Minibinder variants against ribosomal protein uS8

The target was small ribosomal subunit protein uS8 from Thermodesulfovibrio yellowstonii.

Target sequence: MITDPISDMLTRIRNAIKVKADKVDIPASRMKIEISKILKEEGFIKSYKIIKDKKQGIIRINLKYTSEGDSVISNLQRISKPGRRVYVSKDEIPHVMGGLGVAILTTSQGVMTDKECRHKGVGGEVICYIW

Starting binder sequence: QLPTRAELEALAREVFAATKKIKSRFEVREILLEAYKAAAKRKGLKSYDEANFEEFFFLVAALHEEERRRQ

Structure prediction before any mutation:
């Protein structure tokens, strides 16, 4: 049983990077698909696709590396966790690594980045930092 | 020997100057990585030190954050 599926996703990505894998497969869920979409839009991964199986489906993420083999993703940090949730108001939206990273939040208007939260004037639950 | 804190700080200021107007985080990241690797090579280091690189990355990020606040 996975007690924190988002932590599981981030750990799978981190482990795949550690061994320089080209791709990583993650059991699909709506939240994980939204996170994958943001990773693609923000340029942290090459692409992702959803592979239907007889269960919840699989997210296949194609990882991104520089020409010298260094990962484009430097770190993934779970922020809000079961048992210790982290919420911020519209005025408390975090800045990640001086703008070199992103925060992913869940809000009443959907899953979005810290930049989008500031633009729309909404707060929410801080899911993770990526940088 | 690993780069000293003072050497990392000097390098971070140099990289910040080169990257402060660059909008692509991945271009900034490549410049940052290349600069760190070049400095490590000049010190005779054979391998990438994750802890030292992370410290260097934090130093560059701090300079970008300071610039953001000034605007």
């Amino acid at each position: 049983m996975i007690t924190d599926p988002i932590s599981d996703m981030l750990t799978r990505i981190r482990n795949a990077i550690k061994v320089k894998a080209d791709k990583v497969d993650i059991p699909a869920s709506r939240m994980k698909i939204e996170i994958s979409k943001i990773l693609k839009e923000e340029g942290f991964i090459k692409s992702y696709k959803i592979i239907k199986d007889k269960k919840q489906g699989i997210i296949r993420i194609n990882l991104k590396y520089t020409s010298e083999g260094d990962s484009v993703i430097s770190n993934l940090q779970r922020i809000s966790k079961p048992g210790r949730r982290v919420y911020v108001s519209k005025d408390e939206i975090p800045h990640v690594m001086g703008g070199l990273g992103v925060a992913i939040l869940t809000t009443s208007q959907g899953v979005m980045t810290d930049k989008e939260c500031r633009h729309k004037g909404v707060g929410g639950e801080v899911i993770c930092y990526i940088w | 020997q690993l780069p000293t804190r003072a050497e990392l700080e000097a390098l971070a200021r140099e990289v910040f100057a080169a990257t402060k107007k660059i909008k692509s985080r991945f271009e900034v990241r490549e410049i940052l990585l290349e600069a760190y690797k070049a400095a490590a090579k000049r010190k005779g280091l054979k391998s990438y030190d994750e802890a030292n690189f992370e410290e260097f990355f934090f130093l560059v990020a701090a300079l970008h954050e300071e610039e953001r606040r000034r605007q």

All structures and changes in binding described here were predicted by computation, and none was measured.

Round 1 tried R25→M in the binder's second helix, and the modelled interface deteriorated. In the starting design, R25 formed a salt bridge with target E42, hydrogen-bonded to its backbone and lay against target F44. Methionine could supply neither the charge nor the hydrogen-bond donors, which may be why the variant could not be placed reliably.

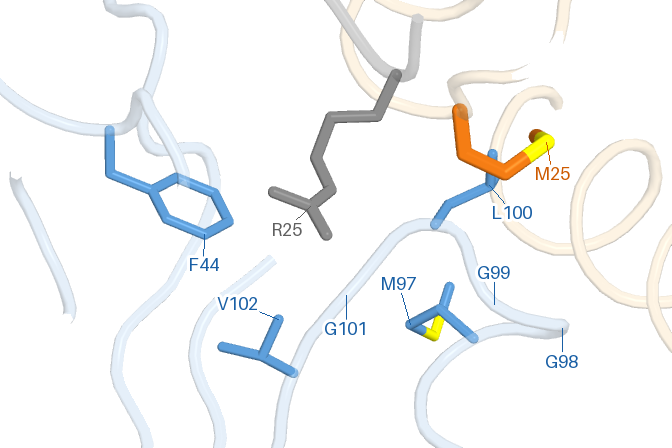
R25→M overlaid on the earlier pose near target F44 and M97 to V102, with the old side chain gray, the new one orange and target residues blue. In every panel, a dashed line is a polar contact in that particular model; the text counts only contacts that most of the models share.

In round 2, R25→W came out behind the starting design in the prediction. No dependable binding geometry emerged. A large ring was apparently a poor substitute for a flexible, positive side chain that could pair with target E42.

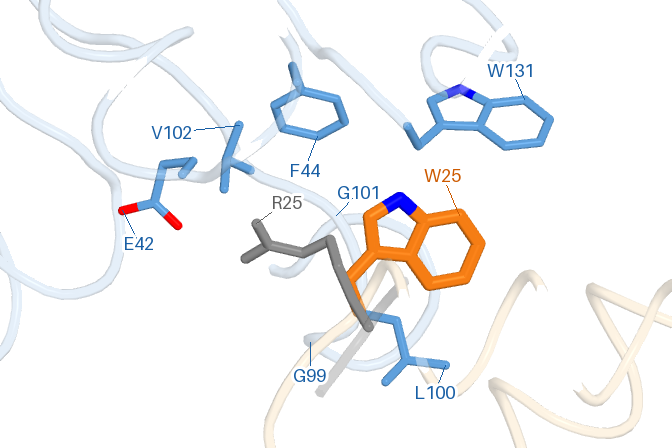
R25→W with target E42, F44, L100 and W131.

Round 3 combined R25→M + E54→N + F57→L, and the modelled interface deteriorated. In the binder's third helix, E54 had grazed target N75 and W131, while F57 had rested on the hydrophobic target residues M97, L100 and W131. The variant's placement was uncertain, and since R25→M had been unfavorable alone, the effect of the other replacements could not be judged.

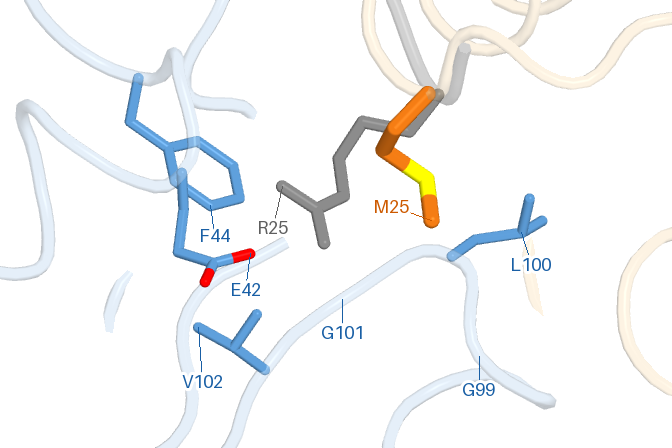
R25→M with target E42, F44 and G99 to V102.

R25→K + F26→L + E65→D, in round 4, came out behind in the prediction. Binder F26 had covered target E42, G43, F44 and V72, and binder E65 had brushed target H95 and G98. Each replacement preserved charge or hydrophobic character, yet no trustworthy pose resulted, suggesting that shape or reach mattered at one or more of these positions.

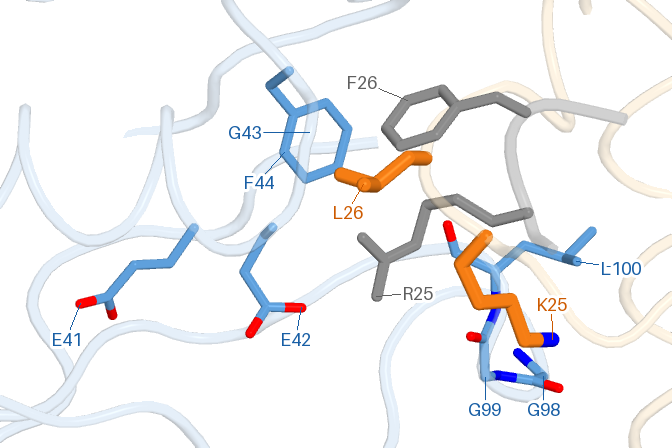
R25→K + F26→L overlaid on the earlier pose beside target E42, G43, F44 and L100.

With F58→A in round 5, the modelled interface deteriorated. This third-helix ring had lain against target M97 and W131, and losing that hydrophobic contact may explain why the variant had no clear placement. The starting design remained the incumbent.

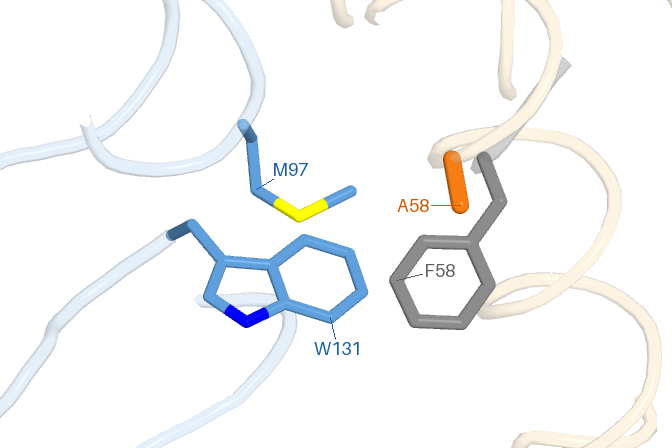
F58→A with target M97 and W131.

Round 6 made A61→G in the third helix, and the modelled interface improved greatly. Alanine had pressed against target M97, whereas glycine only skimmed M97, G98 and L100. Binder R25 gained a hydrogen bond to the backbone of target G99. Binder R29 moved its hydrogen bond from the backbone of target V72 to that of E42, and came to lie against target L100. Contacts from binder F58 to target W131 and binder R68 to target H95 disappeared. Glycine usually costs a helix some stability, but removing the methyl group may have let the binder settle differently against the target. This variant became the incumbent.

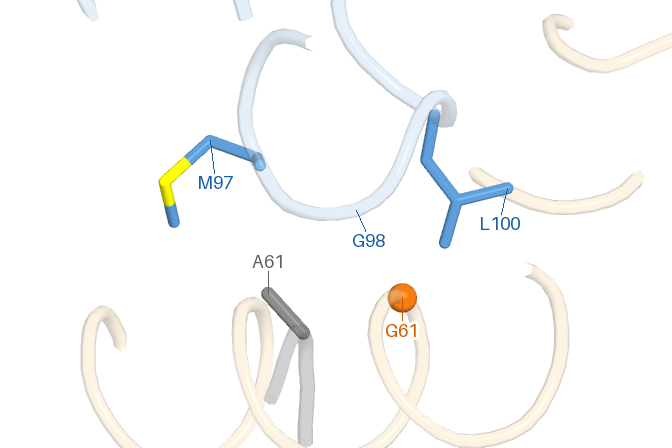
A61→G with target M97, G98 and L100.

In round 7, E54→N came out far behind the new incumbent in the prediction. Light contacts with target N75 and M97 gave way to an equally light one with S74, and the binder shifted. Its R25 lost contact with target V102 and the hydrogen bond to G99, turning to F44 and the L100 backbone. The slight contacts at position 54 did not themselves explain so large a change.

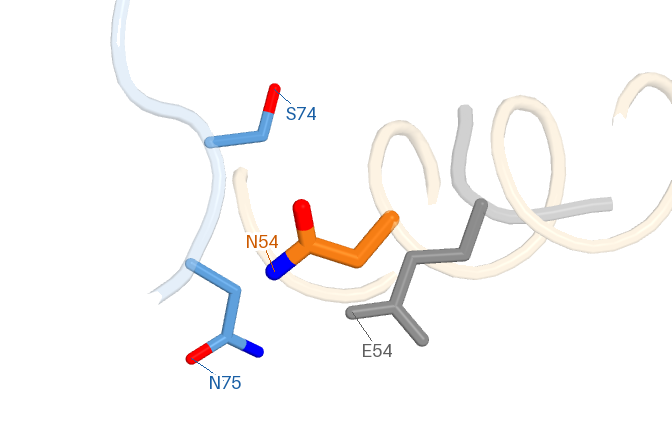
E54→N with target S74 and N75.

Round 8 tested F57→Y, and the modelled interface deteriorated. Tyrosine kept the contacts with target M97, L100 and W131 and added S74. Meanwhile, binder R25 exchanged its hydrogen bonds to the backbone of target G99 and G101 for bonds to E42 and L100. Making room for the hydroxyl may have disturbed the fit elsewhere.

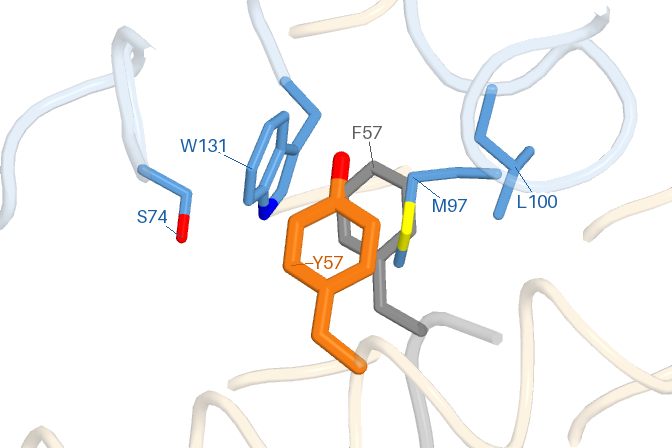
F57→Y with target S74, M97, L100 and W131.

F58→A returned in round 9, now alongside G61, and came out behind in the prediction. The incumbent's ring only grazed target M97, and alanine actually sat more snugly against it. However, the pose moved, and binder R25 lost its hydrogen bonds to target G99 and G101. The bulk of F58 may have helped set the binder's orientation.

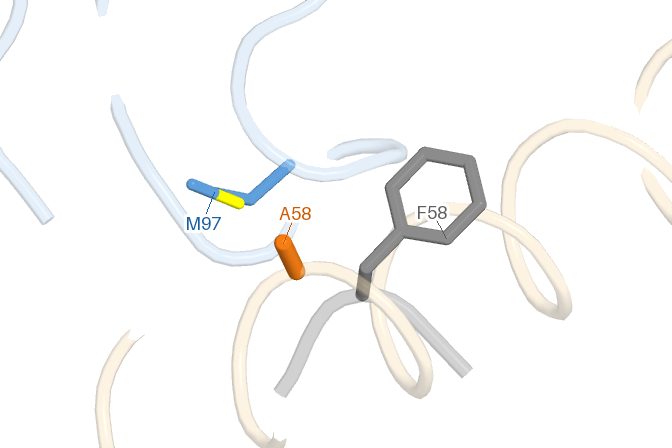
F58→A with target M97.

Round 10 introduced F26→D, and the modelled interface deteriorated sharply. The ring had rested on target E42 and G43, and the variant could not be positioned with confidence. A negative charge beside E42 would plausibly be repelled, and could also compete for the binder's neighboring R25.

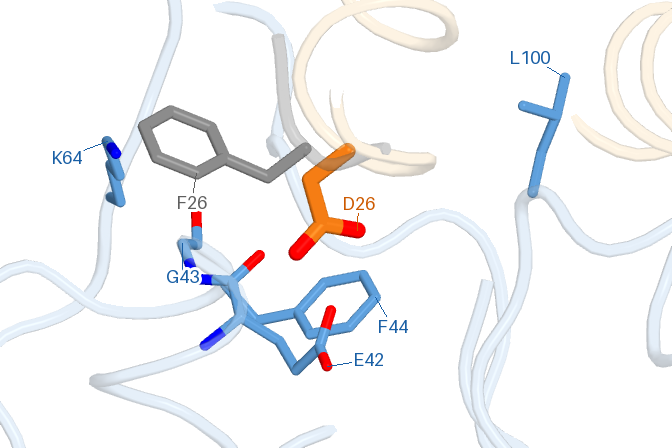
F26→D overlaid on the earlier pose near target E42, G43, F44 and K64.

In round 11, R25→K alone came out far behind in the prediction. The incumbent's arginine formed salt bridges with target E42 and D114, hydrogen-bonded to the backbone of G99 and G101, and lay along L100 and V102, despite the nearby positive charge of target K115. Lysine gave no reliable pose. Charge alone seemed insufficient, probably because arginine's broad guanidinium group can engage more partners at once.

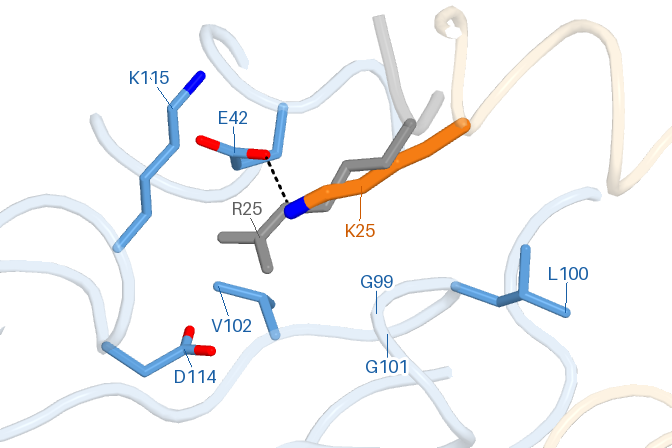
R25→K with target E42, G99 to V102, D114 and K115.

F26→P followed in round 12, and the modelled interface deteriorated severely. Where phenylalanine had met target E42 and G43, no contacts could be assigned reliably. Proline lacks a backbone NH and restricts the chain's geometry, so it may have distorted the second helix right beside binder R25.

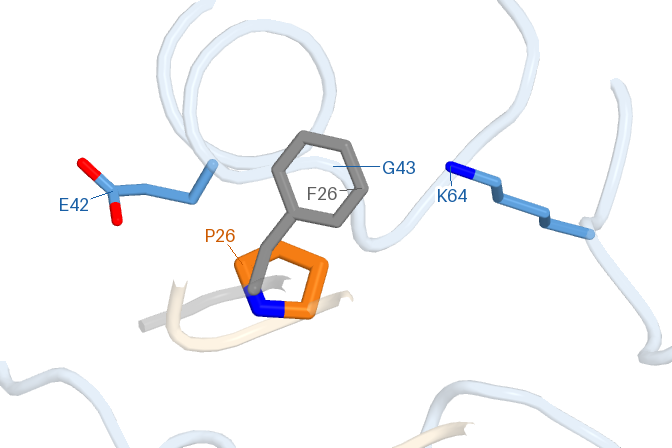
F26→P with target E42, G43 and K64.

Round 13 tried R68→H, which came out far behind in the prediction. From the far end of the third helix, R68 had hydrogen-bonded to the backbone of target G98. Histidine was probably too short to do the same, although the variant's pose was too uncertain to show this.

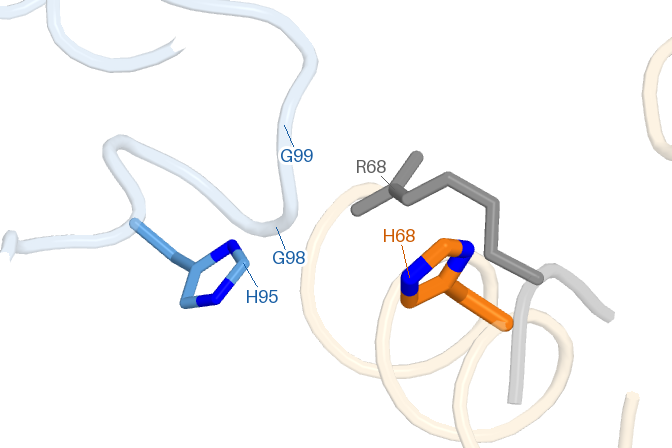
R68→H with target H95, G98 and G99.

With R68→L in round 14, the modelled interface deteriorated greatly. Leucine could not form the hydrogen bond to target G98 and found no lasting contact of its own. Binder R29 also lost its bonds to the backbone of target E42 and L100, bonding to S74 instead. Together with the histidine result, this suggested that R68 tethered one edge of the interface.

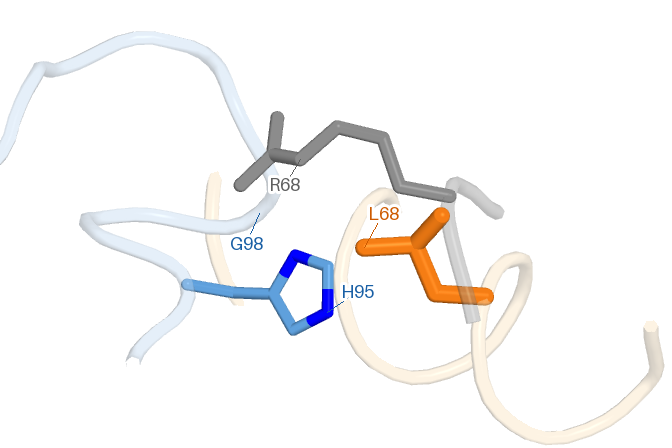
R68→L near target H95 and G98, with the old binder overlaid on the new pose.

Round 15's replacement, F57→I, came out behind in the prediction. Isoleucine still met target M97 and L100 but no longer reached W131, and binder R25 lost its bond to target G99. New contacts from binder K37 to target T66 and binder E54 to target W131 did not compensate. Given the tyrosine result, this patch appeared to suit a plain aromatic ring.

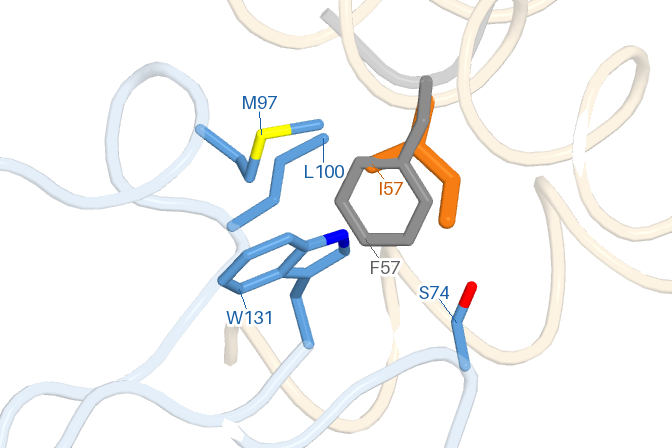
F57→I with target S74, M97, L100 and W131.

In round 16, R29→Y made the modelled interface deteriorate. This second-helix arginine had hydrogen-bonded to the backbone of target E42 and L100 while lying against F44 and L100. Tyrosine bonded to the backbone of target S71 instead, the binder moved, and its R25 let go of target G99, G101 and V102. Arginine likely served to span two separate stretches of the target chain.

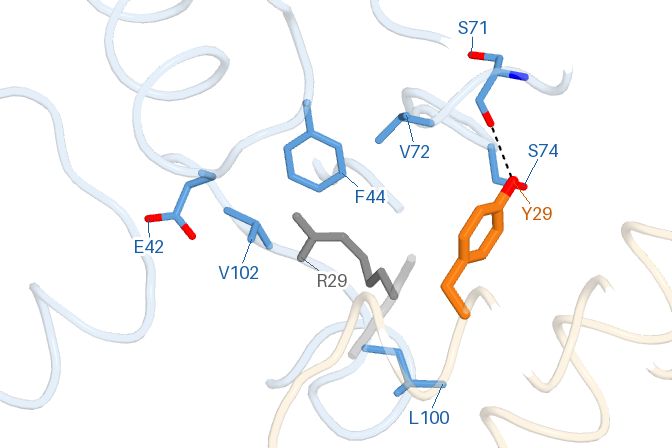
R29→Y with target E42, F44, S71 and L100.

Round 17 combined F26→S + K37→R + L45→Q and came out far ahead in the prediction. Serine only skimmed target E42 and G43, so a ring at binder position 26 was dispensable in this setting. R37 kept the salt bridge to target D70 but lay against E68 rather than D70. Binder position 45, in a loop, had no persistent target contact before or after. Binder K41 also gained a salt bridge to target E68, and binder E54 settled against target W131. Better pairing with the acidic E68 and D70 was a plausible cause, but no replacement was tested alone. All three passed into the new incumbent.

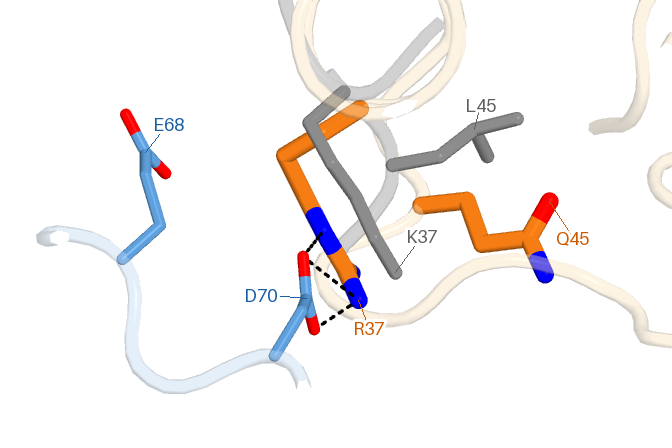
K37→R + L45→Q with target E68 and D70.

Round 18 applied F53→Q + E54→L + E65→T to the third helix, and the modelled interface deteriorated sharply. Q53 hydrogen-bonded to target S74, which phenylalanine had only grazed, and L54 kept the contact with target W131. T65 barely reached target G98, where glutamate had rested, and binder R25 lost its bond to target G99 and its contact with K115. The new hydrogen bond evidently did not offset the other changes, though no single replacement could be blamed.

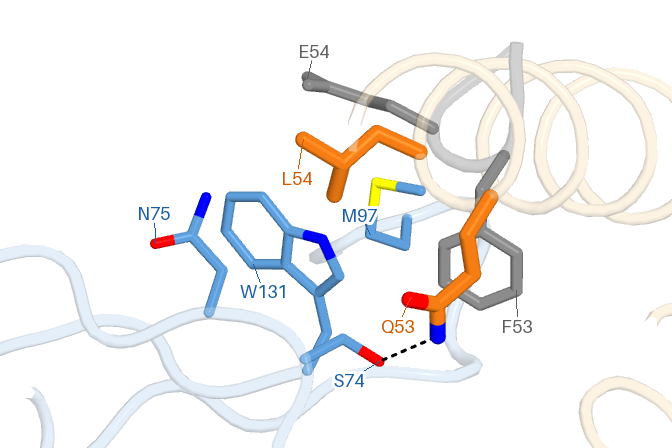
F53→Q + E54→L with target S74, N75, M97 and W131.

In round 19, Y48→I in the binder's loop came out ahead in the prediction and was kept. Tyrosine had scarcely met target D70, whereas isoleucine sat against it. The compact, branched side chain may simply have fitted this edge of the site more closely.

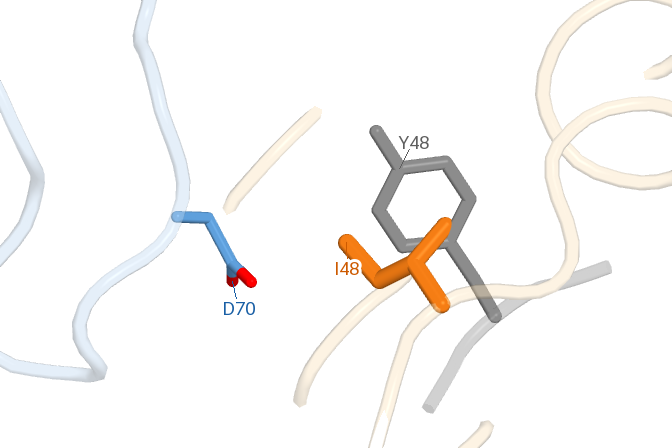
Y48→I with target D70.

The best design overall carried F26→S + K37→R + L45→Q + Y48→I + A61→G. It came out far ahead of the start in the prediction, with a confidently modelled interface.

Final binder sequence: QLPTRAELEALAREVFAATKKIKSRSEVREILLEAYRAAAKRKGQKSIDEANFEEFFFLVGALHEEERRRQ

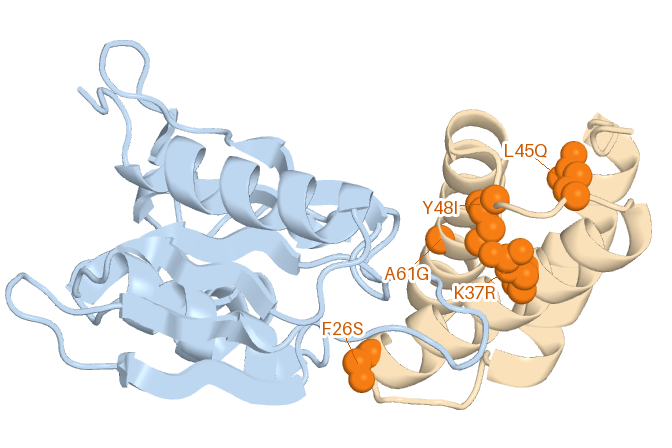
The whole final complex, with the target pale blue, the binder pale orange and side chains that differ from the start as orange spheres.

The predictions favored a binder anchored by arginines. Binder R25 paired with target E42 and D114 and the G101 backbone, R29 spanned the backbone of target E42 and L100, and R68 reached that of target G98. They also favored phenylalanine at binder position 57 against target M97, L100 and W131, with F58 retained beside it and glycine at 61. Binder V28, V60 and H64 completed the cover of target L100. Facing the target's acidic E68 and D70, the preferred design offered positive R37 and K41 and a compact I48, while its E30 paired with target K64.

Serine was acceptable at binder position 26 in the combination tested, but aspartate and proline were disfavored. The predictions also argued against the replacements tried for the anchoring arginines, even lysine at 25, against tyrosine or isoleucine at 57, and against asparagine in place of E54. An added local contact was generally a poor trade when it came with a rearrangement around binder R25.